# Shaping a nanobody against a DUF3572 family protein

The surface covered by this nanobody is a helical patch on a DUF3572 family protein from Alphaproteobacteria. It mixes hydrophobic side chains with polar and charged ones, and all three of the binder's CDR loops reach it.

Target sequence: MVSSFCAYSLIFFQGLISRMTQGSIKNSDEAETLALEVLQFVLADEVLQGRFMSITGITPIDFRQAVHEKEFLGGVLDFLLGNETDLLKFCEEYQIDPEQPSIARRLLPGYTNSD

Starting nanobody: QVQLVESGGGLVQAGGSLRLSCAASGNIPALYEMGWYRQTPGSQRELVATIMIFGDSSAGNTNYVDSVKGRFTISGDNAKNTVYLQMSSLKPEDTAVYYCNLEPIIKLPGSDYNYWGQGTQVTVSS

Co-folded model of the target and the binder:
Amino acid sequence: MVSSFCAYSLIFFQGLISRMTQGSIKNSDEAETLALEVLQFVLADEVLQGRFMSITGITPIDFRQAVHEKEFLGGVLDFLLGNETDLLKFCEEYQIDPEQPSIARRLLPGYTNSD
Amino acid sequence: QVQLVESGGGLVQAGGSLRLSCAASGNIPALYEMGWYRQTPGSQRELVATIMIFGDSSAGNTNYVDSVKGRFTISGDNAKNTVYLQMSSLKPEDTAVYYCNLEPIIKLPGSDYNYWGQGTQVTVSS
Repeated sequence: MVSSFCAYSLIFFQGLISRMTQGSIKNSDEAETLALEVLQFVLADEVLQGRFMSITGITPIDFRQAVHEKEFLGGVLDFLLGNETDLLKFCEEYQIDPEQPSIARRLLPGYTNSD
Repeated sequence: QVQLVESGGGLVQAGGSLRLSCAASGNIPALYEMGWYRQTPGSQRELVATIMIFGDSSAGNTNYVDSVKGRFTISGDNAKNTVYLQMSSLKPEDTAVYYCNLEPIIKLPGSDYNYWGQGTQVTVSS
């Protein structure tokens, strides 16, 4: 049986198309929203979830507070940006320009311009 | 959307037991809290028990109102997207409509922040 997500997405995305056609991420609130979408993507995949928890040391109990912390959300974007395969998969699944996660990262604390 | 369906309520004598079930369906988030609240006529809905659900992992943090500690146990079956409330040593003051709740931990614009079931009546006779 094929994934219900793929078969369902054409009809469901008609209701979401207005959000997906908005321009570039412009402020920290929009960056936080993207980071939350990334977190949801990561936690829905057992392999990504395991890697994220291992690298960050976060436990499930910690998430209730962490999802409100802009520095944590910046770290979620760092996790995605650190693996090109995951980045491209996220952007394809969520229909987001691959430049947007890096743009969003710069709008959240903890970003360094050293490179 | 998420839909919640409670079952398992009914009439029971004091000292008895009931097991409530709440089945979640629809677009279930990866990280959420489910719980049971109860309400008597003329009162606000009060928390009974909550459990945090994280992907396919077993339940994490549980929380109970003091009046049910040691008597009620909340548990989850993530494979069935179902939460249970095992109620033991029931008292007449436990009589109420019990509501299932699901609260996503990740809150996205345009989504509901809380989902509620229709409620199930629990009546404890003395």

Residues are numbered sequentially along each chain, without an antibody numbering scheme. All structures are predicted, and each outcome comes from comparing modelled interfaces rather than from measurement. Every trial makes replacements in the working design, the best nanobody so far, and is judged against it.

## Trial 1

Ile105→Lys alters a CDR3 residue that rests against the target's Arg64 and Val67. Predicted affinity decreases sharply, and the replacement is dropped. No reliable binding arrangement emerges, but lysine plausibly suffers from bringing a positive charge to a hydrophobic contact beside an arginine.

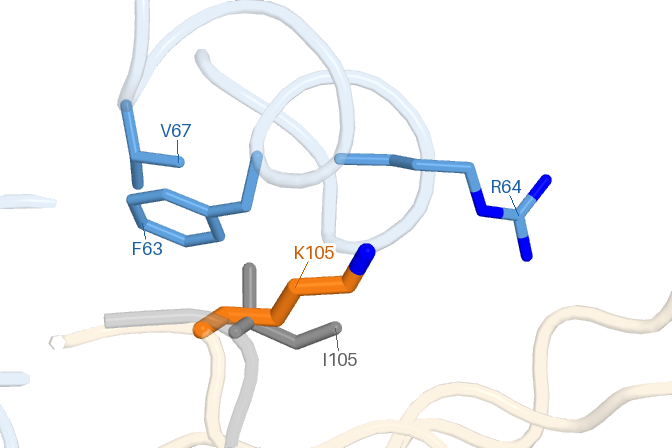
Ile105→Lys near target Phe63, Arg64 and Val67, with the old side chain gray, the new one orange and target residues blue. Throughout, dashed lines are the polar contacts of just the one model drawn; some don't hold up in repeat predictions, and the text doesn't count them.

## Trial 2

Leu31→Phe enlarges a CDR1 side chain lying against target Leu43 and Phe63. The variant is predicted to bind worse and is set aside. Phenylalanine keeps these partners and adds target Pro60, so lost contact is not the explanation; the rigid ring may simply fit less comfortably.

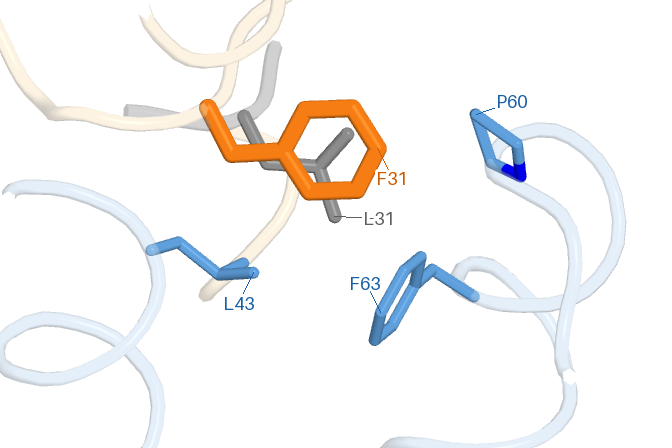
Leu31→Phe beside target Leu43, Pro60 and Phe63.

## Trial 3

Asp56→Tyr removes a CDR2 negative charge near target Glu46, while Leu108→Val shortens a CDR3 residue touching target Leu36 and Glu37. Predicted affinity is essentially unchanged, so neither is kept. Tyr56 meets Glu46 and hydrogen-bonds to the target backbone at Ala44, and Val108 retains leucine's partners. The new contacts bring no evident net benefit.

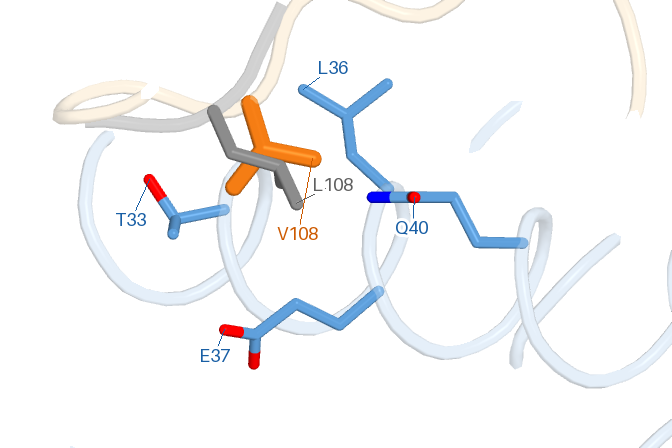
Leu108→Val among target Thr33, Leu36, Glu37 and Gln40.

## Trial 4

Leu108→Val now accompanies Ile106→Tyr, at a CDR3 position nestled against target Leu36, Leu39 and Gln40. The pair is predicted to weaken binding and is discarded. Tyr106 additionally reaches target Val67 and hydrogen-bonds to the Gln40 backbone, but binder Glu103 loses its salt bridge to target Arg64. Since Val108 appeared tolerated before, the bulky tyrosine is the likelier cause, though it is not tested alone.

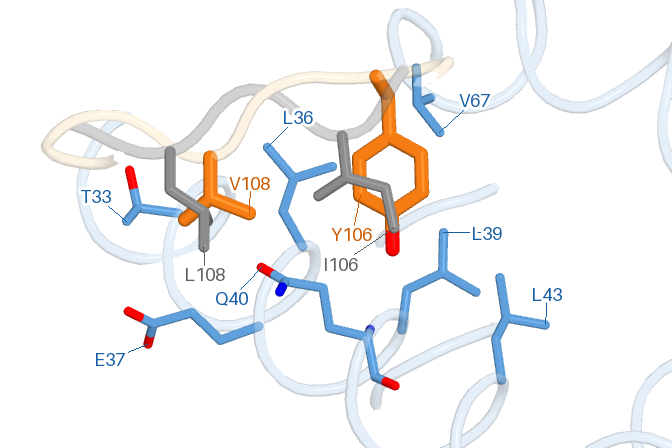
Ile106→Tyr and Leu108→Val near target Leu36, Glu37, Leu39, Gln40 and Val67.

## Trial 5

Phe54→Leu trims a CDR2 residue surrounded by target Leu43, Gln49, Met53, Pro60 and Phe63. This is predicted to stabilize the complex, and Leu54 enters the working design. Leucine touches only Leu43, Gln49 and Pro60, so the extent of contact does not explain the gain. A smaller, more flexible hydrophobic group may settle in more easily.

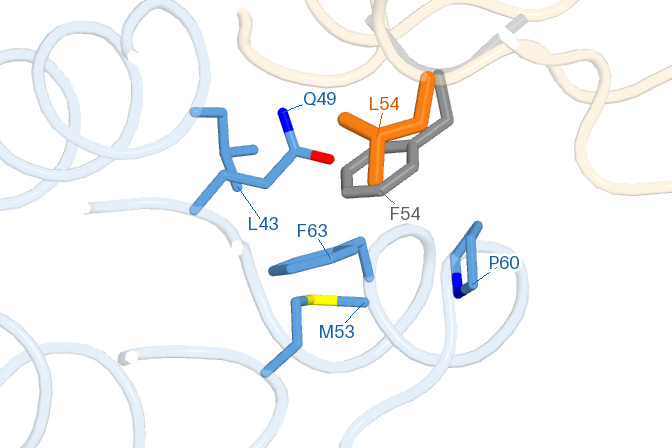
Phe54→Leu with target Leu43, Gln49, Met53, Pro60 and Phe63.

## Trial 6

Met52→Glu and Leu54→Met alter CDR2 residues that both touch target Pro60, and Ser111→Arg alters a CDR3 residue without a lasting contact. The combination is computed to be strongly unfavorable and is rejected. Glu52 forms a salt bridge with target Arg64 but leaves Pro60, Met54 trades target Leu43 for Met53, and Arg111 finds no steady partner. The lost hydrophobic packing may outweigh the new charge pair.

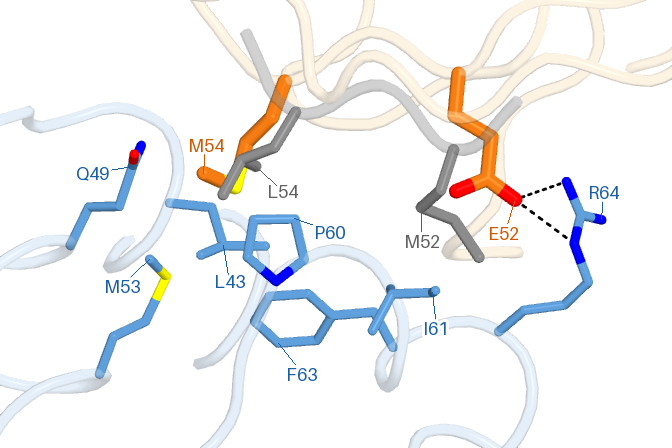
Met52→Glu and Leu54→Met near target Leu43, Met53, Pro60 and Arg64.

## Trial 7

Leu31→Val, Leu108→Gln and Pro109→Ile change residues that contact, respectively, target Leu43 and Phe63, Leu36 and Glu37, and Thr33. The variant is predicted to bind far worse, leaving the working design as it is. Val31 no longer reaches Phe63, Gln108 only grazes target Gln40, and Ile109 makes no persistent contact. Packing erodes in both loops, which probably explains the decline without singling out one replacement.

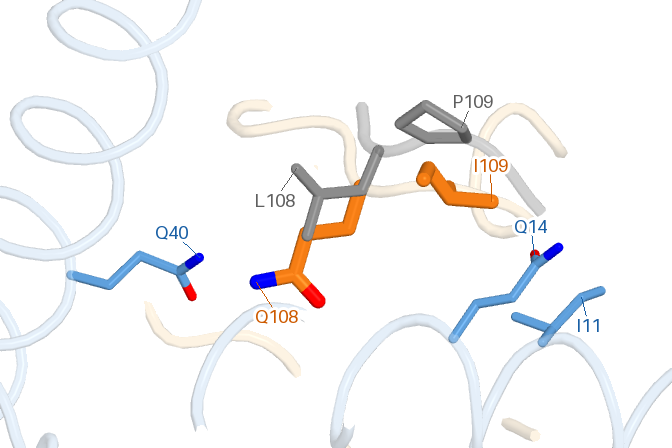
Leu108→Gln and Pro109→Ile with target Ile11, Gln14 and Gln40, the old binder superimposed on the new pose.

## Trial 8

Leu54→Asp changes the residue against target Leu43, Gln49 and Pro60. With it come Ile106→Ala and Leu108→Arg, whose original side chains share target Leu36. Together they are predicted to destabilize the complex severely, and none is retained. The model cannot place this binder with confidence. Each replacement shrinks a hydrophobic side chain or swaps it for a charged one, so any could contribute.

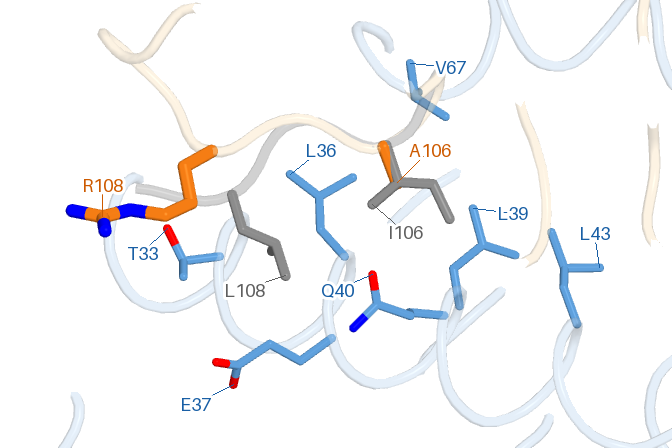
Ile106→Ala and Leu108→Arg near target Leu36, Glu37, Leu39 and Gln40, the variant superimposed on the earlier design's pose.

## Trial 9

Leu31→Ile reshapes the side chain against target Leu43 and Phe63, and Gly55→Tyr adds a ring at a CDR2 position with no stable contact. Predicted affinity increases, and both are carried forward. The binder shifts, with Ile31 keeping leucine's partners while Tyr55 lies against target Ala44 and makes a backbone hydrogen bond to Gln49. Covering more of the patch's edge may help, although the two contributions cannot be separated.

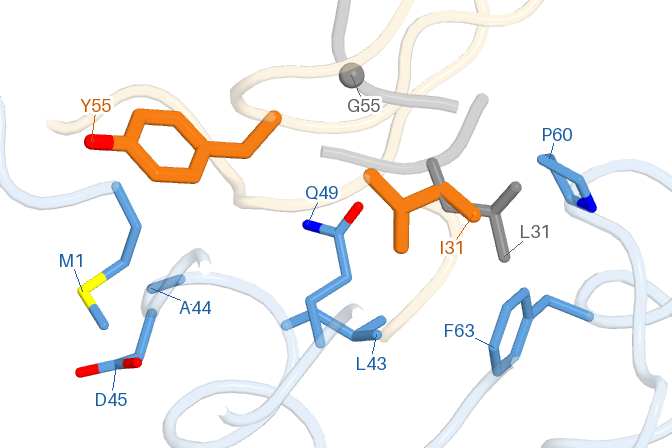
Leu31→Ile and Gly55→Tyr near target Leu43, Ala44, Gln49 and Phe63.

## Trial 10

Asp56→Asn neutralizes the charge beside target Glu46, and Ile106→Thr puts a smaller, polar residue against target Leu36, Leu39 and Gln40. These replacements are predicted to weaken binding and are not adopted. In a shifted pose, Asn56 hydrogen-bonds to Glu46 and Thr106 to Gln40. Threonine still touches both leucines but offers them less hydrophobic surface, a possible cost that the hydrogen bonds fail to repay.

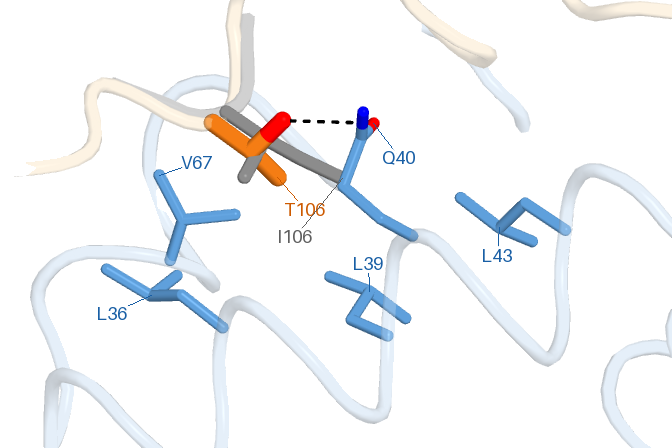
Ile106→Thr beside target Leu36, Leu39 and Gln40.

## Trial 11

Leu54→Ile and Tyr55→Trp alter the CDR2 pair covering target Leu43, Ala44, Gln49 and Pro60. Ile105→Ser alters the residue now touching target Phe63, Arg64 and Val67. Predicted affinity decreases steeply, and all are dropped. No dependable pose is available to interpret. Losing the hydrophobic side chain at 105 would echo trial 1, but the CDR2 changes may also matter.

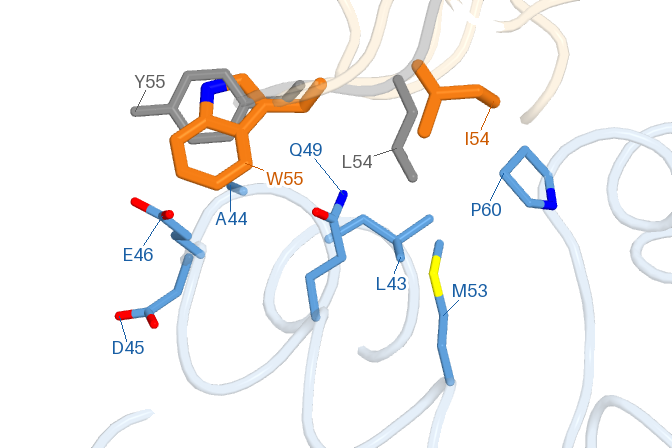
Leu54→Ile and Tyr55→Trp near target Leu43, Ala44, Gln49 and Pro60.

## Trial 12

Pro29→Asp changes a CDR1 residue that skims target Gln40, and Asp56→Leu removes the acid beside target Glu46. The result is computed to be neutral, so the working design stands. Asp29 remains peripheral, and Leu56 leans on Glu46. As in trial 3, relieving the apparent repulsion yields no net gain, perhaps because water already screens these charges.

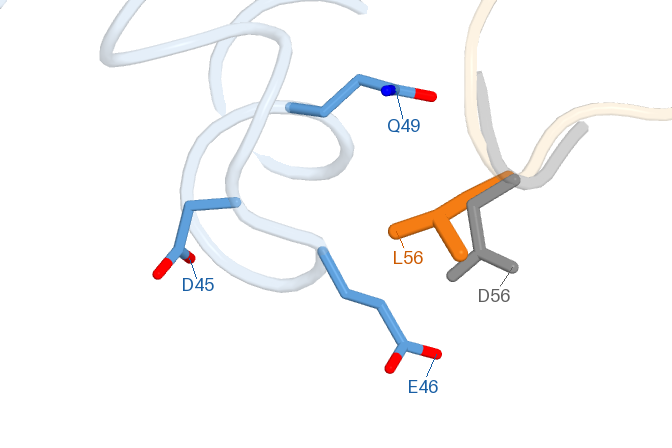
Asp56→Leu near target Asp45, Glu46 and Gln49.

## Trial 13

Pro29→Leu and Asp56→Gly revisit the positions beside target Gln40 and Glu46, joined by Pro104→Asp at a CDR3 position without a regular partner. The variant is predicted to bind better and becomes the working design. Leu29 and Gly56 only brush the target, and Asp104 stays clear, while binder Ala30 moves its packing from target Ala44 to Gln40. These contacts do not explain the gain; removing prolines and adding glycine may let the loops relax.

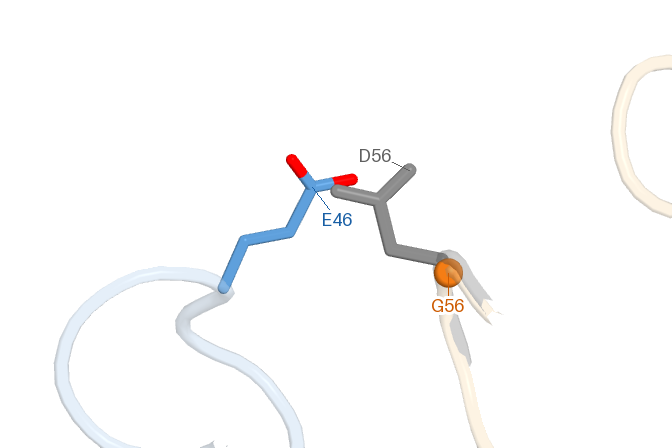
Asp56→Gly beside target Glu46.

## Trial 14

Glu33→Trp replaces a CDR1 residue salt-bridged to target Arg64. Leu54→Gln and Tyr55→Val replace residues that together cover target Leu43, Ala44, Glu46, Gln49, Met53 and Pro60. The set is computed to be highly unfavorable and is abandoned. The binder's placement becomes uncertain, plausibly because a charge pair, a hydrophobic anchor and an aromatic contact are removed at once.

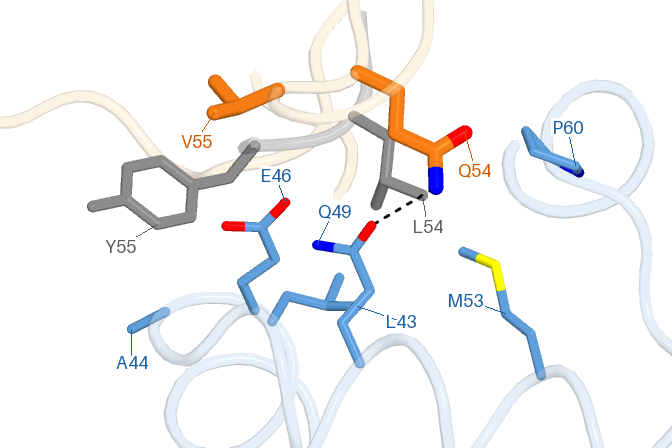
Leu54→Gln and Tyr55→Val among target Leu43, Ala44, Glu46, Gln49, Met53 and Pro60.

## Trial 15

Ser57→Gln and Ser58→Glu lengthen CDR2 residues that have no sustained contact with the target. Predicted affinity stays about level, and the serines are kept. Gln57 hydrogen-bonds to target Gln49, while Glu58 remains unengaged. A bond at the rim may do little more than replace one to water.

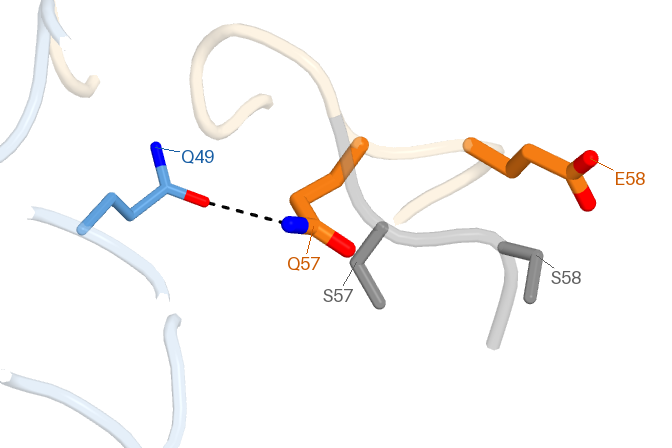
Ser57→Gln and Ser58→Glu near target Gln49.

## Trial 16

Ser57→Gln, at that same free position, is paired with Leu54→Asp, where leucine contacts target Leu43, Gln49, Met53 and Pro60. This is predicted to destabilize the complex greatly and is rejected. Asp54 retains only Pro60, Gln57 finds no stable partner, and binder Ile105 loses target Val67. A short, charged side chain probably suits this largely hydrophobic site poorly.

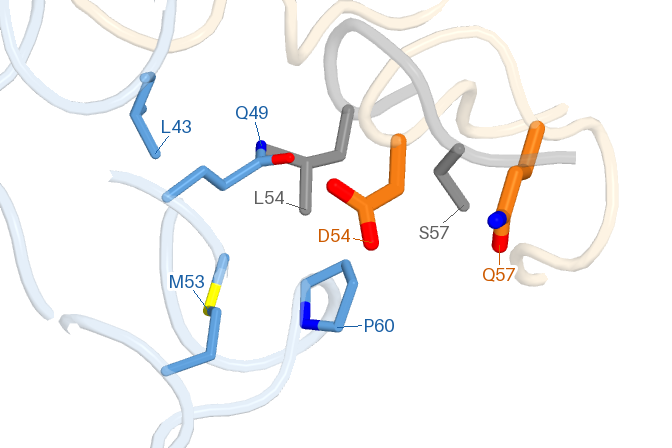
Leu54→Asp and Ser57→Gln with target Leu43, Gln49, Met53 and Pro60.

## Trial 17

Ser57→Gln is made alone, again replacing a serine with no steady partner. Predicted binding is much the same, and the replacement is not kept. The hydrogen bond to target Gln49 returns without evident benefit. Because Gln57 is neutral by itself, the loss in trial 16 points to Asp54.

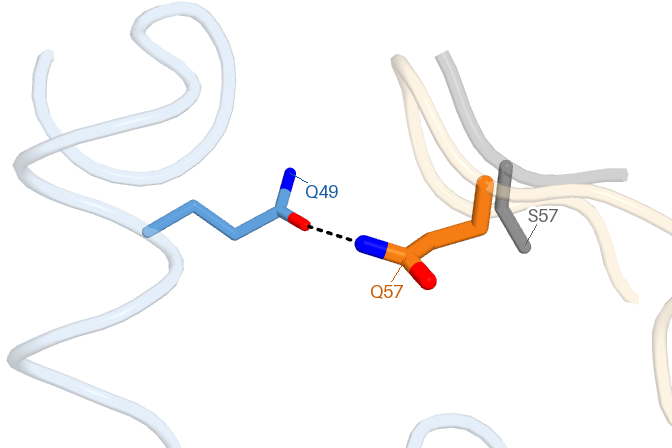
Ser57→Gln near target Gln49, the old binder superimposed on the new pose.

## What the target asks of a binder

The best design is that of trial 13, carrying Pro29→Leu, Leu31→Ile, Phe54→Leu, Gly55→Tyr, Asp56→Gly and Pro104→Asp. It is predicted to bind far better than the starting nanobody, with a confidently modelled interface.

Final nanobody: QVQLVESGGGLVQAGGSLRLSCAASGNILAIYEMGWYRQTPGSQRELVATIMILYGSSAGNTNYVDSVKGRFTISGDNAKNTVYLQMSSLKPEDTAVYYCNLEDIIKLPGSDYNYWGQGTQVTVSS

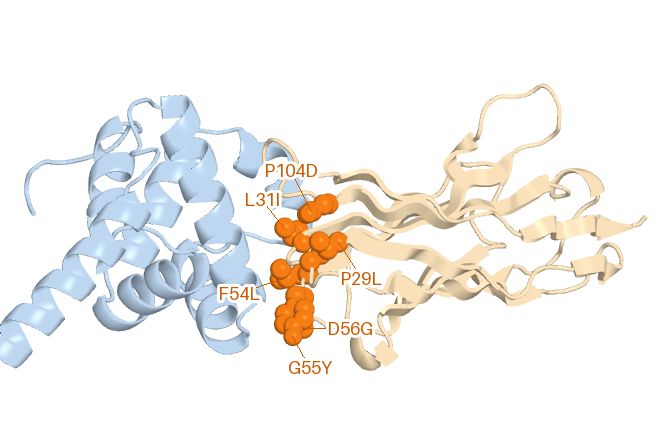
The whole final complex, with the target pale blue, the binder pale orange and side chains that differ from the start shown as orange spheres.

The predictions favor medium-sized aliphatic side chains at the center of the interface. Binder Ile31 and Leu54 share target Leu43 and Pro60, Ile105 covers target Phe63, Arg64 and Val67, and Ile106 and Leu108 meet the helix bearing target Leu36. Around them, binder Met52 lies on target Pro60 and Ile61, Tyr55 covers target Ala44 and Glu46, and Glu33 and Glu103 pair with target Arg64. The evidence is most direct at binder positions 31, 54 and 105; support for the others comes from combined replacements and modelled contacts.

The predictions argue against charge at binder positions 54 and 105, phenylalanine at 31 or 54 and, less certainly, bulky or polar residues at 106. Positions 56 to 58 appear more tolerant, but added hydrogen bonds there bring no clear predicted gain. Above all, the models favor a binder that keeps its hydrophobic side chains well fitted and does not trade them for extra polar contacts.